Side-chain swaps in a minibinder against a Paenibacillus DUF4878 protein

The target is a DUF4878 domain-containing protein from an unclassified Paenibacillus.

Target sequence: MLDGFRTIKQQKLSDDPELNSVVVSYLDDFNDIYKWSEYASDDFIAKVYMWCSGDTSESKTIDEMKALYAEISKETANITDYEINEMNKINADEYEVVVYRSWDNGSDDTAVYSMIKMDGVWKVDDRY

Starting minibinder sequence: SDEERLRELAEELERLLEDPNASVREIRDVAQEFMILMEETGSDDEEYKEVLKKYFQKAVELV

In silico complex, binder last:
Amino acid sequence: MLDGFRTIKQQKLSDDPELNSVVVSYLDDFNDIYKWSEYASDDFIAKVYMWCSGDTSESKTIDEMKALYAEISKETANITDYEINEMNKINADEYEVVVYRSWDNGSDDTAVYSMIKMDGVWKVDDRY
Amino acid sequence: SDEERLRELAEELERLLEDPNASVREIRDVAQEFMILMEETGSDDEEYKEVLKKYFQKAVELV
């Protein structure tokens, strides 16, 4: 249900509205790989799959990777809120984004994402 | 030896998973080495399987 708790309290956004839209959309959709993957590069999806499965074989299609991640994520926590704390320009096609996240298991953390512009479209490409 | 390395990796991974300040990259690197070595050696140790279960329960938080 889209009425699940999400609060945008304080967002330190960039001067690039398309970048801002991609970052917000990725975070809004974080709990559903079939949604957040629309804002991520295929390379990032493959990295996430490897991190969560340990499979380095390169034998899976992107769609297969999404399906396996979706199964794994059924047993994990979901984010309930986020705050974008920094958007740091590296160059015209690359930003670092620092995000505070709250989880439904009561924990919190900070994630640093690499955003890259690929063929005119911003994508999440890495997580540090 | 492989058995000693597996034990070291299991202990390190479990420590990192409980450390709120642990680096995501470090957790991912240790977990990957541990999984590869378990596969290479054919380990079926229940303690090691339990450590991996803890890692997988937390894996989405590494994204």
């Amino acid at each position: 249900m889209l009425d699940g708790f999400r609060t945008i309290k304080q967002q330190k956004l960039s001067d690039d509205p398309e970048l801002n839209s991609v970052v917000v959309s990725y975070l809004d959709d974080f709990n559903d790989i079939y949604k957040w993957s629309e804002y991520a590069s295929d390379d990032f999806i493959a990295k996430v799959y490897m991190w969560c499965s340990g499979d380095t074989s390169e034998s899976k299609t992107i769609d297969e990777m999404k399906a396996l991640y979706a199964e794994i994520s059924k047993e994990t926590a979901n984010i309930t809120d986020y705050e974008i704390n920094e958007m740091n320009k590296i160059n015209a096609d690359e930003y670092e984004v620092v995000v505070y996240r709250s989880w439904d298991n009561g924990s919190d953390d900070t994630a640093v994402y690499s955003m890259i512009k690929m063929d005119g479209v911003w994508k999440v490409d890495d997580r540090y | 030896s492989d058995e000693e390395r597996l034990r070291e990796l299991a202990e390190e991974l479990e420590r990192l998973l409980e450390d709120p300040n642990a680096s995501v990259r470090e957790i991912r690197d240790v977990a990957q080495e541990f999984m590869i070595l378990m596969e290479e050696t054919g380990s079926d140790d229940e303690e090691y399987k339990e450590v991996l279960k803890k890692y997988f329960q937390k894996a989405v938080e590494l994204v």

All structures and binding effects described here come from computation, not measurement.

The first mutant is Gln32Met/Glu61Gln. On binder helix 2, Gln32 grazes target Met50 and Thr56. On helix 3, Glu61 lies against target Trp103 and hydrogen-bonds to Asn105 and, through its backbone, to Arg101 and Arg127. Applied to this binder, the pair is predicted to benefit binding, and it becomes the parent sequence for further swaps. Met32 settles against target Met50, while Gln61 keeps the old contacts and adds a hydrogen bond to target Ser107. Either better nonpolar contact or the removal of a negative charge near target Asp109 could be responsible.

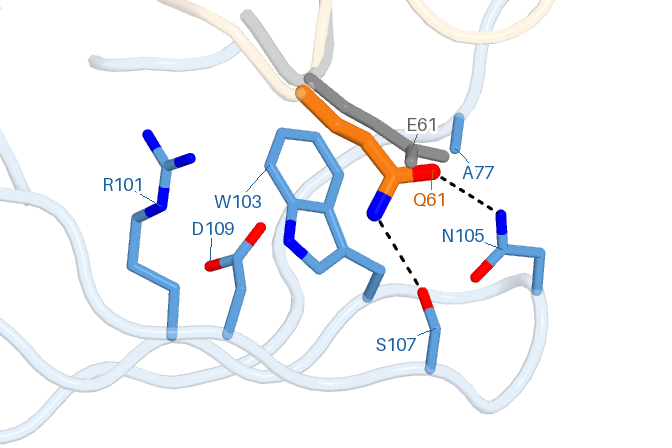
Glu61Gln beside target Arg101, Trp103, Asn105 and Ser107, with the old side chain gray, the new one orange and target residues blue. Dashes in these pictures mark polar contacts in a single prediction; the discussion ignores those that don't recur across predictions.

Gln61Asn/Val63Asp shortens that glutamine and replaces the terminal valine, which rests on target Phe30 and Val48. Relative to the parent sequence, the modelled association is much weaker. No reliable bound arrangement emerges, plausibly because a carboxylate is costly to bury among nonpolar residues, though the shorter amide may also matter.

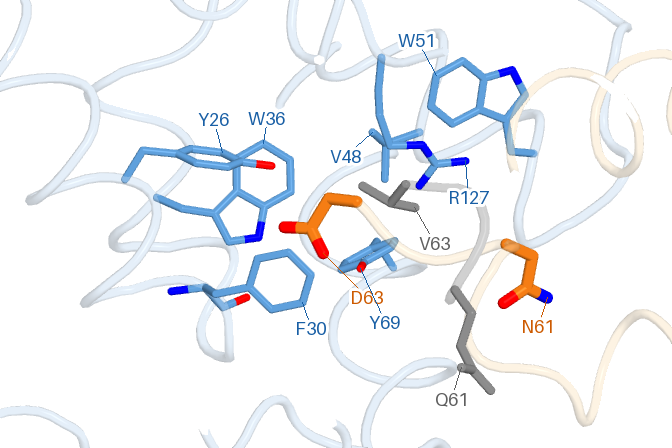
Val63Asp and Gln61Asn, with target Phe30, Trp36, Val48 and Tyr69.

Arg28Tyr/Tyr55Trp changes two residues that lean on target Trp51. Binder Arg28 also hydrogen-bonds to the target backbone at Arg127, and Tyr55 does so at Trp51. Should these swaps be adopted, the target is expected to be held far more weakly. The binder cannot be placed with confidence, so crowding by the new rings is only a possible cause.

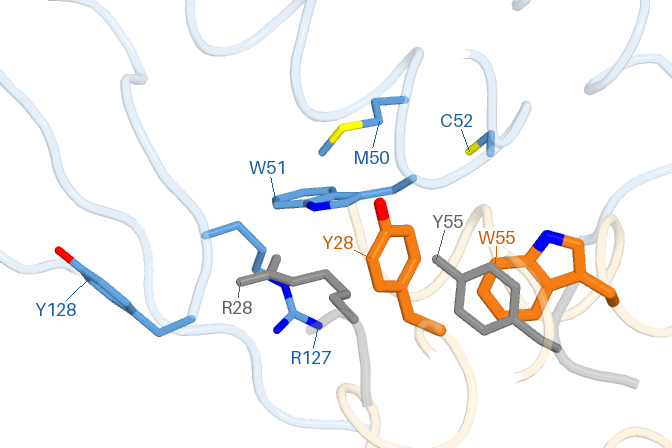
Arg28Tyr and Tyr55Trp around target Trp51 and Arg127.

Ile36Phe/Glu39Gln alters helix 2, where Ile36 brushes target Thr56 and Glu39 hydrogen-bonds to it. The pair is predicted to be roughly neutral for binding, and the parent sequence stays. Phe36 finds no lasting partner and Gln39 only skims target Gly54, suggesting that the lost hydrogen bond is worth little.

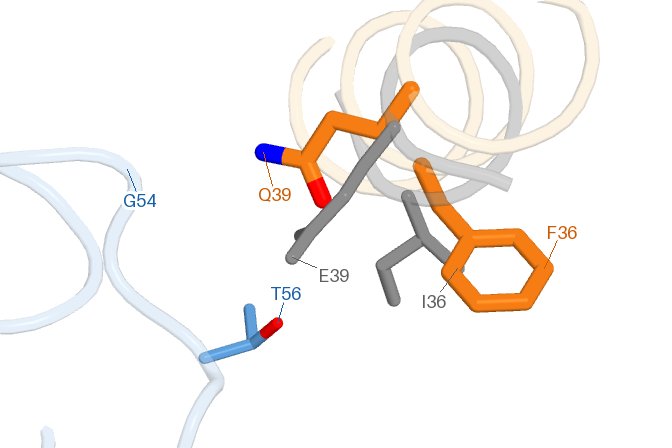
Glu39Gln and Ile36Phe near target Gly54 and Thr56.

Arg28Glu/Val60Ala reverses the charge beside target Trp51 and Arg127 and trims a valine that meets target Thr76 and Trp103. Compared with the parent sequence, the computed association weakens sharply. There is no dependable complex to inspect, but both swaps remove nonpolar surface that probably helps cover the tryptophans.

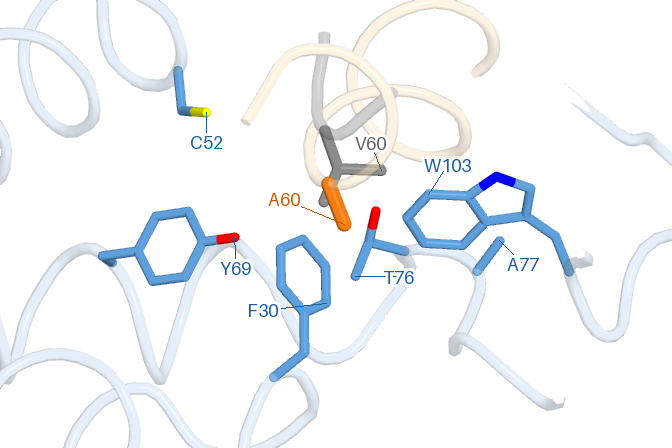
Val60Ala with target Phe30, Tyr69, Thr76 and Trp103.

Arg28Ile/Val60Phe replaces the same residues, next to target Trp51 and Trp103 respectively. With these swaps, the target is expected to be held about equally tightly, and they are not kept. Ile28 still touches target Trp51 without the hydrogen bond to Arg127, while Phe60 leaves target Trp103 and spreads over Cys52, Tyr69, Ile72, Ser73 and Thr76. Arginine thus seems replaceable, although a gain at one position could mask a loss at the other.

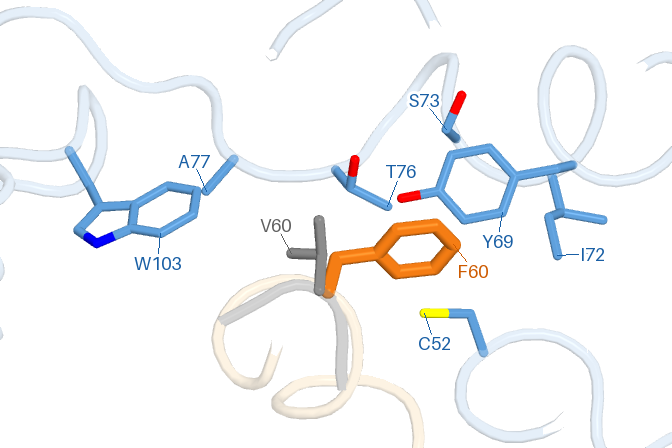
Val60Phe among target Cys52, Tyr69, Ile72, Ser73 and Thr76.

Ile36Gln/Leu62Lys puts polar groups in place of residues that lightly touch target Thr56 and Arg127, respectively. In this binder, the pair is predicted to be detrimental. Gln36 has no stable contact, Lys62 bonds to target Arg127 through its backbone, and binder Val24 loses target Tyr128. Repulsion between the lysine and the arginine may contribute.

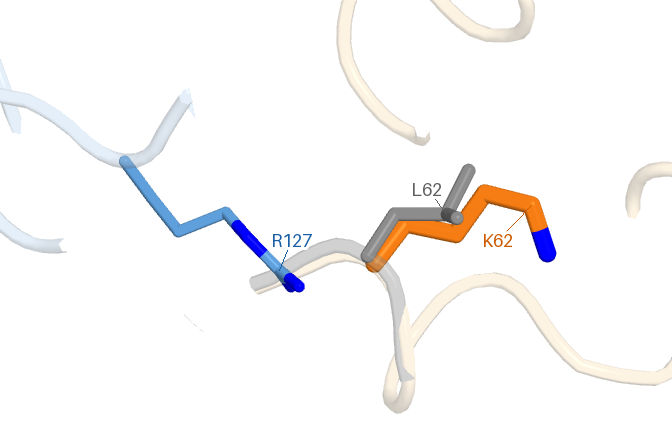
Leu62Lys next to target Arg127.

Phe56Tyr/Leu62Val adds a hydroxyl to the ring lying across target Cys52, Ser53 and Gly54, and shortens the leucine near target Arg127. Relative to the parent sequence, the predicted association is greatly weakened. Tyr56 only grazes target Cys52 and Thr76, Val62 makes a backbone hydrogen bond to target Arg127, and binder Val24 again loses target Tyr128. The site may lack room or a partner for the hydroxyl, and contacts gained elsewhere apparently do not compensate.

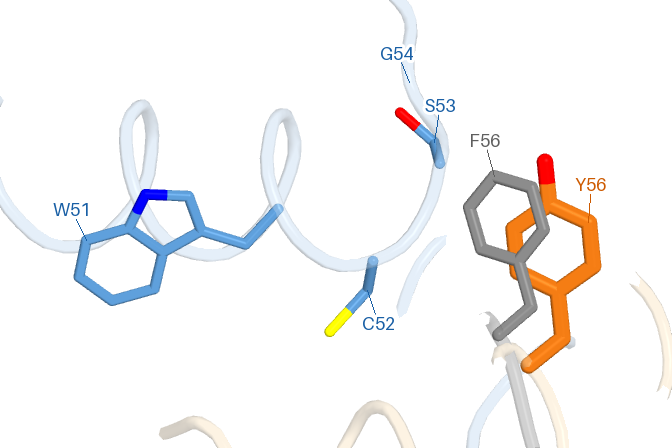
Phe56Tyr beside target Trp51, Cys52, Ser53 and Gly54.

Asn21Gly/Phe56Leu changes a binder loop residue with no regular target contact, along with the same ring over target Cys52 to Gly54. Should it be adopted, the target is expected to be held more tightly, so this mutant becomes the parent sequence. Gly21 stays off the interface and Leu56 retains only target Cys52, but binder Met35 gains target Ser53, and Val60 gains target Phe30 and Ser73. Although some other contacts lapse, the smaller leucine may let its neighbours seat better, or glycine may relax the loop.

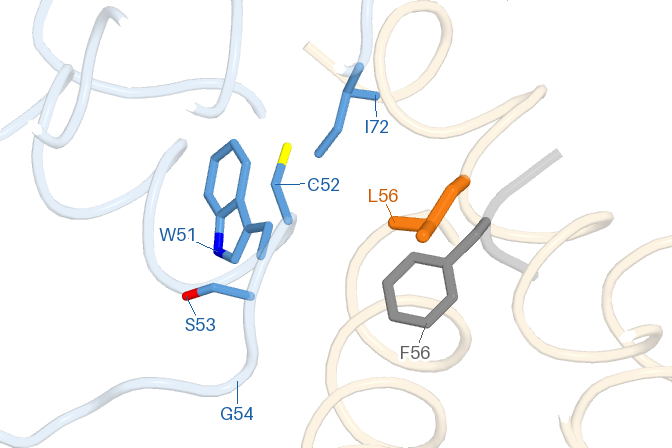
Phe56Leu with target Cys52, Ser53, Gly54 and Ile72.

Val24Asp/Met35Gly alters helix 2, where Val24 sits against target Arg127 and Tyr128 and Met35 covers target Cys52 to Gly54. Applied here, the swaps are predicted to be highly detrimental. Asp24 forms a salt bridge with target Arg127, while Gly35 has no sustained contact. The ion pair probably cannot repay the packing lost at both positions, and glycine may also destabilize the helix.

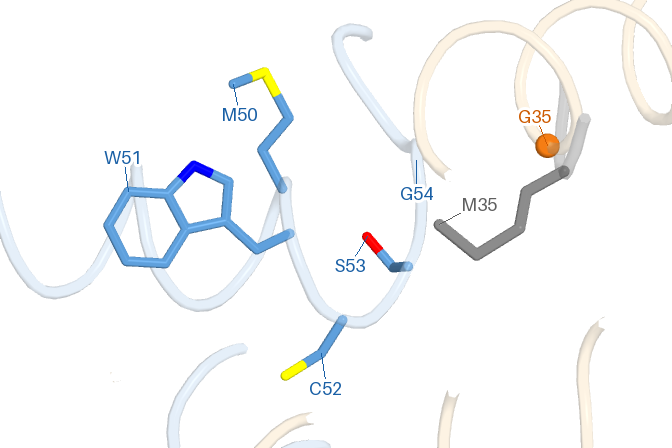
Met35Gly opposite target Cys52, Ser53 and Gly54.

In Gln57Lys/Val60Phe, the outgoing glutamine skims target Glu75 and Thr76, and the valine touches target Phe30, Tyr69, Ser73, Thr76 and Trp103. Against the parent sequence, the modelled association is far weaker. Lys57 finds no steady partner, and Phe60 makes the same contacts as in the neutral Arg28Ile/Val60Phe mutant. These contacts do not explain the difference, which could stem from the accompanying swaps or the changed parent.

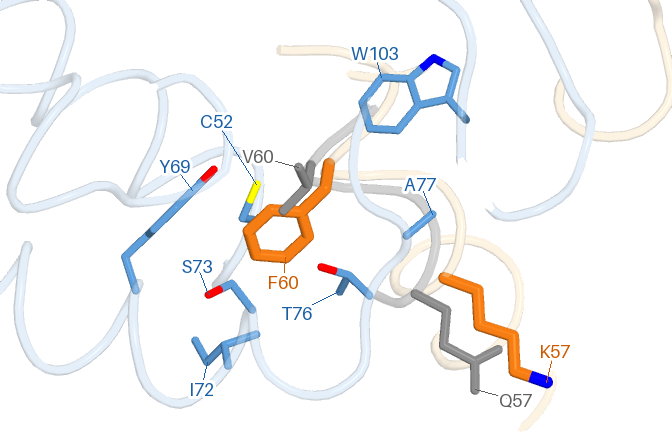
Val60Phe and Gln57Lys, with target Tyr69, Ile72, Thr76 and Trp103.

Tyr55Gln/Gln61Arg replaces the tyrosine bonded to the backbone of target Trp51 and the glutamine whose side chain engages target Trp103, Asn105 and Ser107. If it is adopted, the target is predicted to be held much more weakly. No trustworthy binding geometry results. Arg61 may be repelled by target Arg101, and Gln55 may be a poor substitute for a rigid ring.

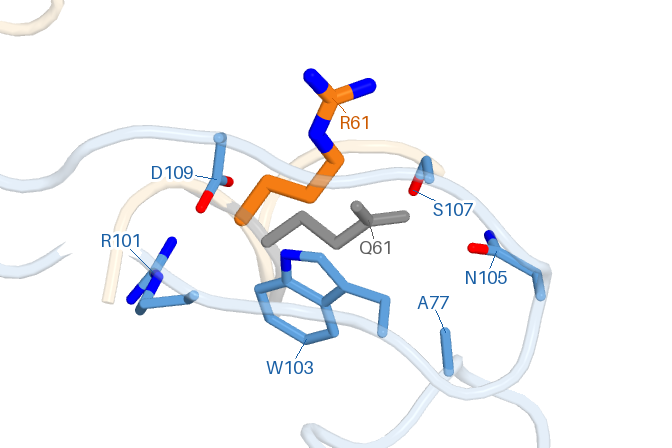
Gln61Arg near target Arg101, Trp103, Asn105 and Asp109.

Glu39Lys/Val60Pro changes a glutamate that now has no consistent contact and the valine lodged among target Phe30, Tyr69, Ser73, Thr76 and Trp103. The pair is predicted to be beneficial and is carried into the parent sequence. Lys39 hydrogen-bonds to the backbone of target Ser53, and Pro60 keeps target Thr76 and Trp103. Binder Leu56 gains target Ile72, while Gln61 loses target Ser107. The lysine's reach may help, and proline, usually disruptive in a helix, may usefully shape the chain this close to its end.

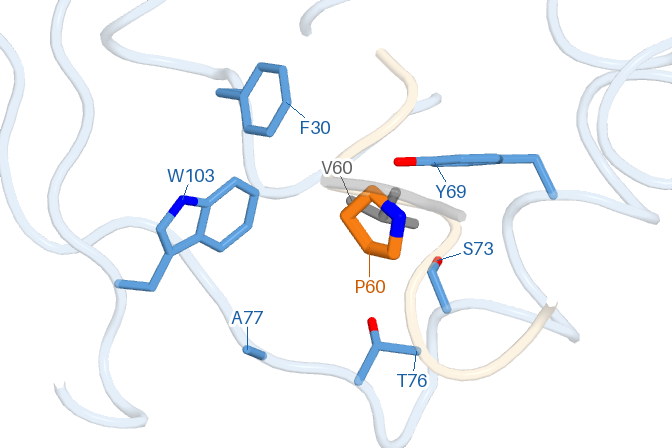
Val60Pro with target Phe30, Tyr69, Thr76 and Trp103.

Ile36Thr/Leu62Tyr replaces an isoleucine now resting on target Gly54 and a leucine whose backbone bonds to target Arg127. Relative to the parent sequence, the computed association is essentially unaltered, and neither swap is kept. Thr36 trades packing for a hydrogen bond to the backbone of target Gly54. Tyr62 preserves the backbone bond, which appears to depend little on the side chain.

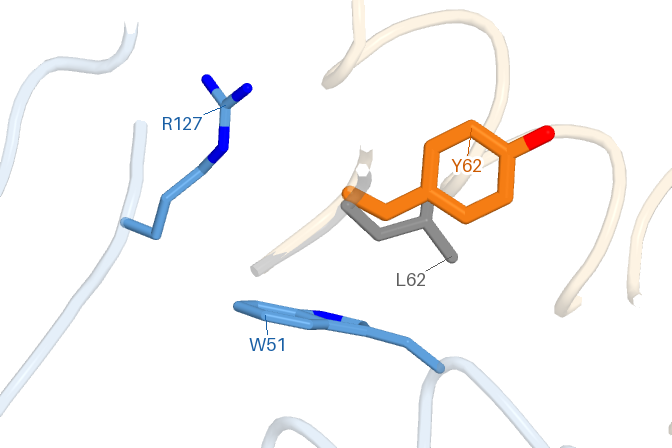
Leu62Tyr beside target Trp51 and Arg127.

Met32Gln/Met35Gly removes two methionines, the first lying on target Met50 and Trp51 and the second on Cys52 to Gly54. Should both go, the target is expected to be held far more loosely. Gln32 keeps only target Met50, and Gly35 again makes no lasting contact. Both mutants containing Met35Gly fare badly, which points to that methionine, though neither isolates it.

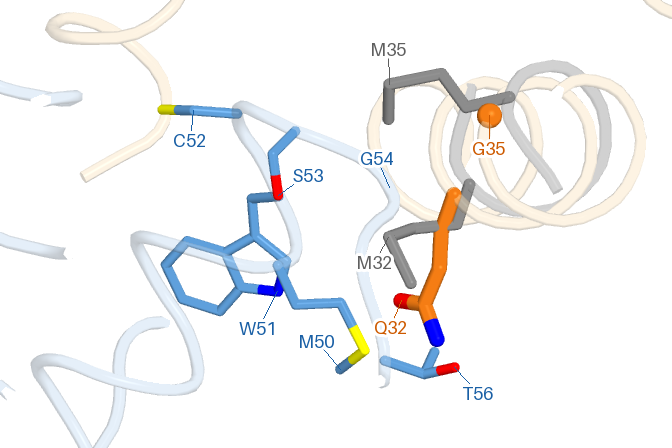
Met32Gln and Met35Gly along target Met50 to Gly54.

Met32Phe/Ala59Gly changes the methionine on target Met50 and Trp51 and a helix 3 alanine in faint contact with target Cys52, Tyr69 and Ile72. Applied to this binder, it is predicted to harm binding severely. Phe32 touches target Met50 and Thr56 but not Trp51, and Gly59 grazes target Cys52 and Thr76. Despite gains elsewhere, binder Met35 and Leu56 both lose target Cys52, suggesting that the ring shifts the interface or that glycine loosens the helix.

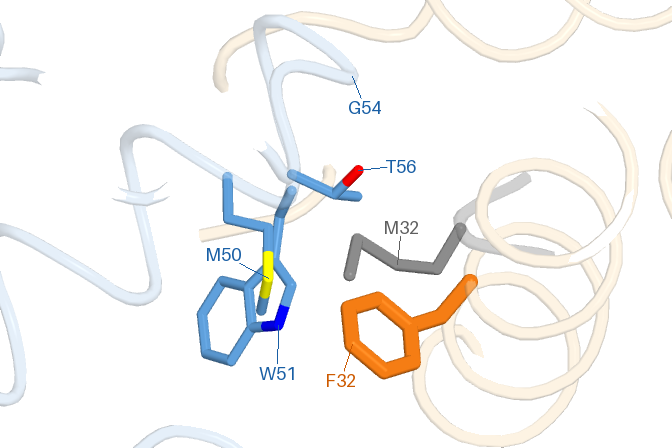
Met32Phe near target Met50, Trp51 and Thr56.

The best design overall carries Asn21Gly/Gln32Met/Glu39Lys/Phe56Leu/Val60Pro/Glu61Gln. It is predicted to bind far better than the starting minibinder, with a confidently modelled interface.

Final sequence: SDEERLRELAEELERLLEDPGASVREIRDVAMEFMILMKETGSDDEEYKEVLKKYLQKAPQLV

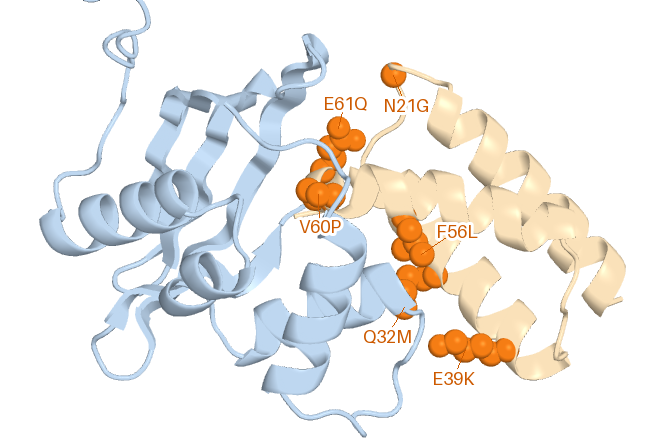
The whole final complex, with the target pale blue, the binder pale orange and side chains that differ from the start as orange spheres.

The predictions favor a binder that covers target Met50 to Gly54 with adaptable nonpolar side chains: methionine at binder positions 32 and 35 and leucine at 56. Binder Tyr55 and Lys39 add hydrogen bonds to the backbone of that stretch. Position 28 appears to need a side chain that can lie against target Trp51, and position 24 a nonpolar one beside target Arg127.

At the binder's C-terminus, they favor a compact proline at 60 and a neutral glutamine at 61 against target Trp103, with Val63 tucked among target Phe30, Trp36, Phe44, Val48 and Tyr69. The backbone of this tail bonds to target Arg101, Tyr113 and Arg127. Binder positions 36 and 62 tolerate some variation.

The predictions argue against glycine at binder positions 35 or 59, acidic residues at 24, 28 or 63, basic residues at 61 or 62, tyrosine at 56, and replacement of Tyr55. Every swap comes paired with another, so each single-position preference remains an inference.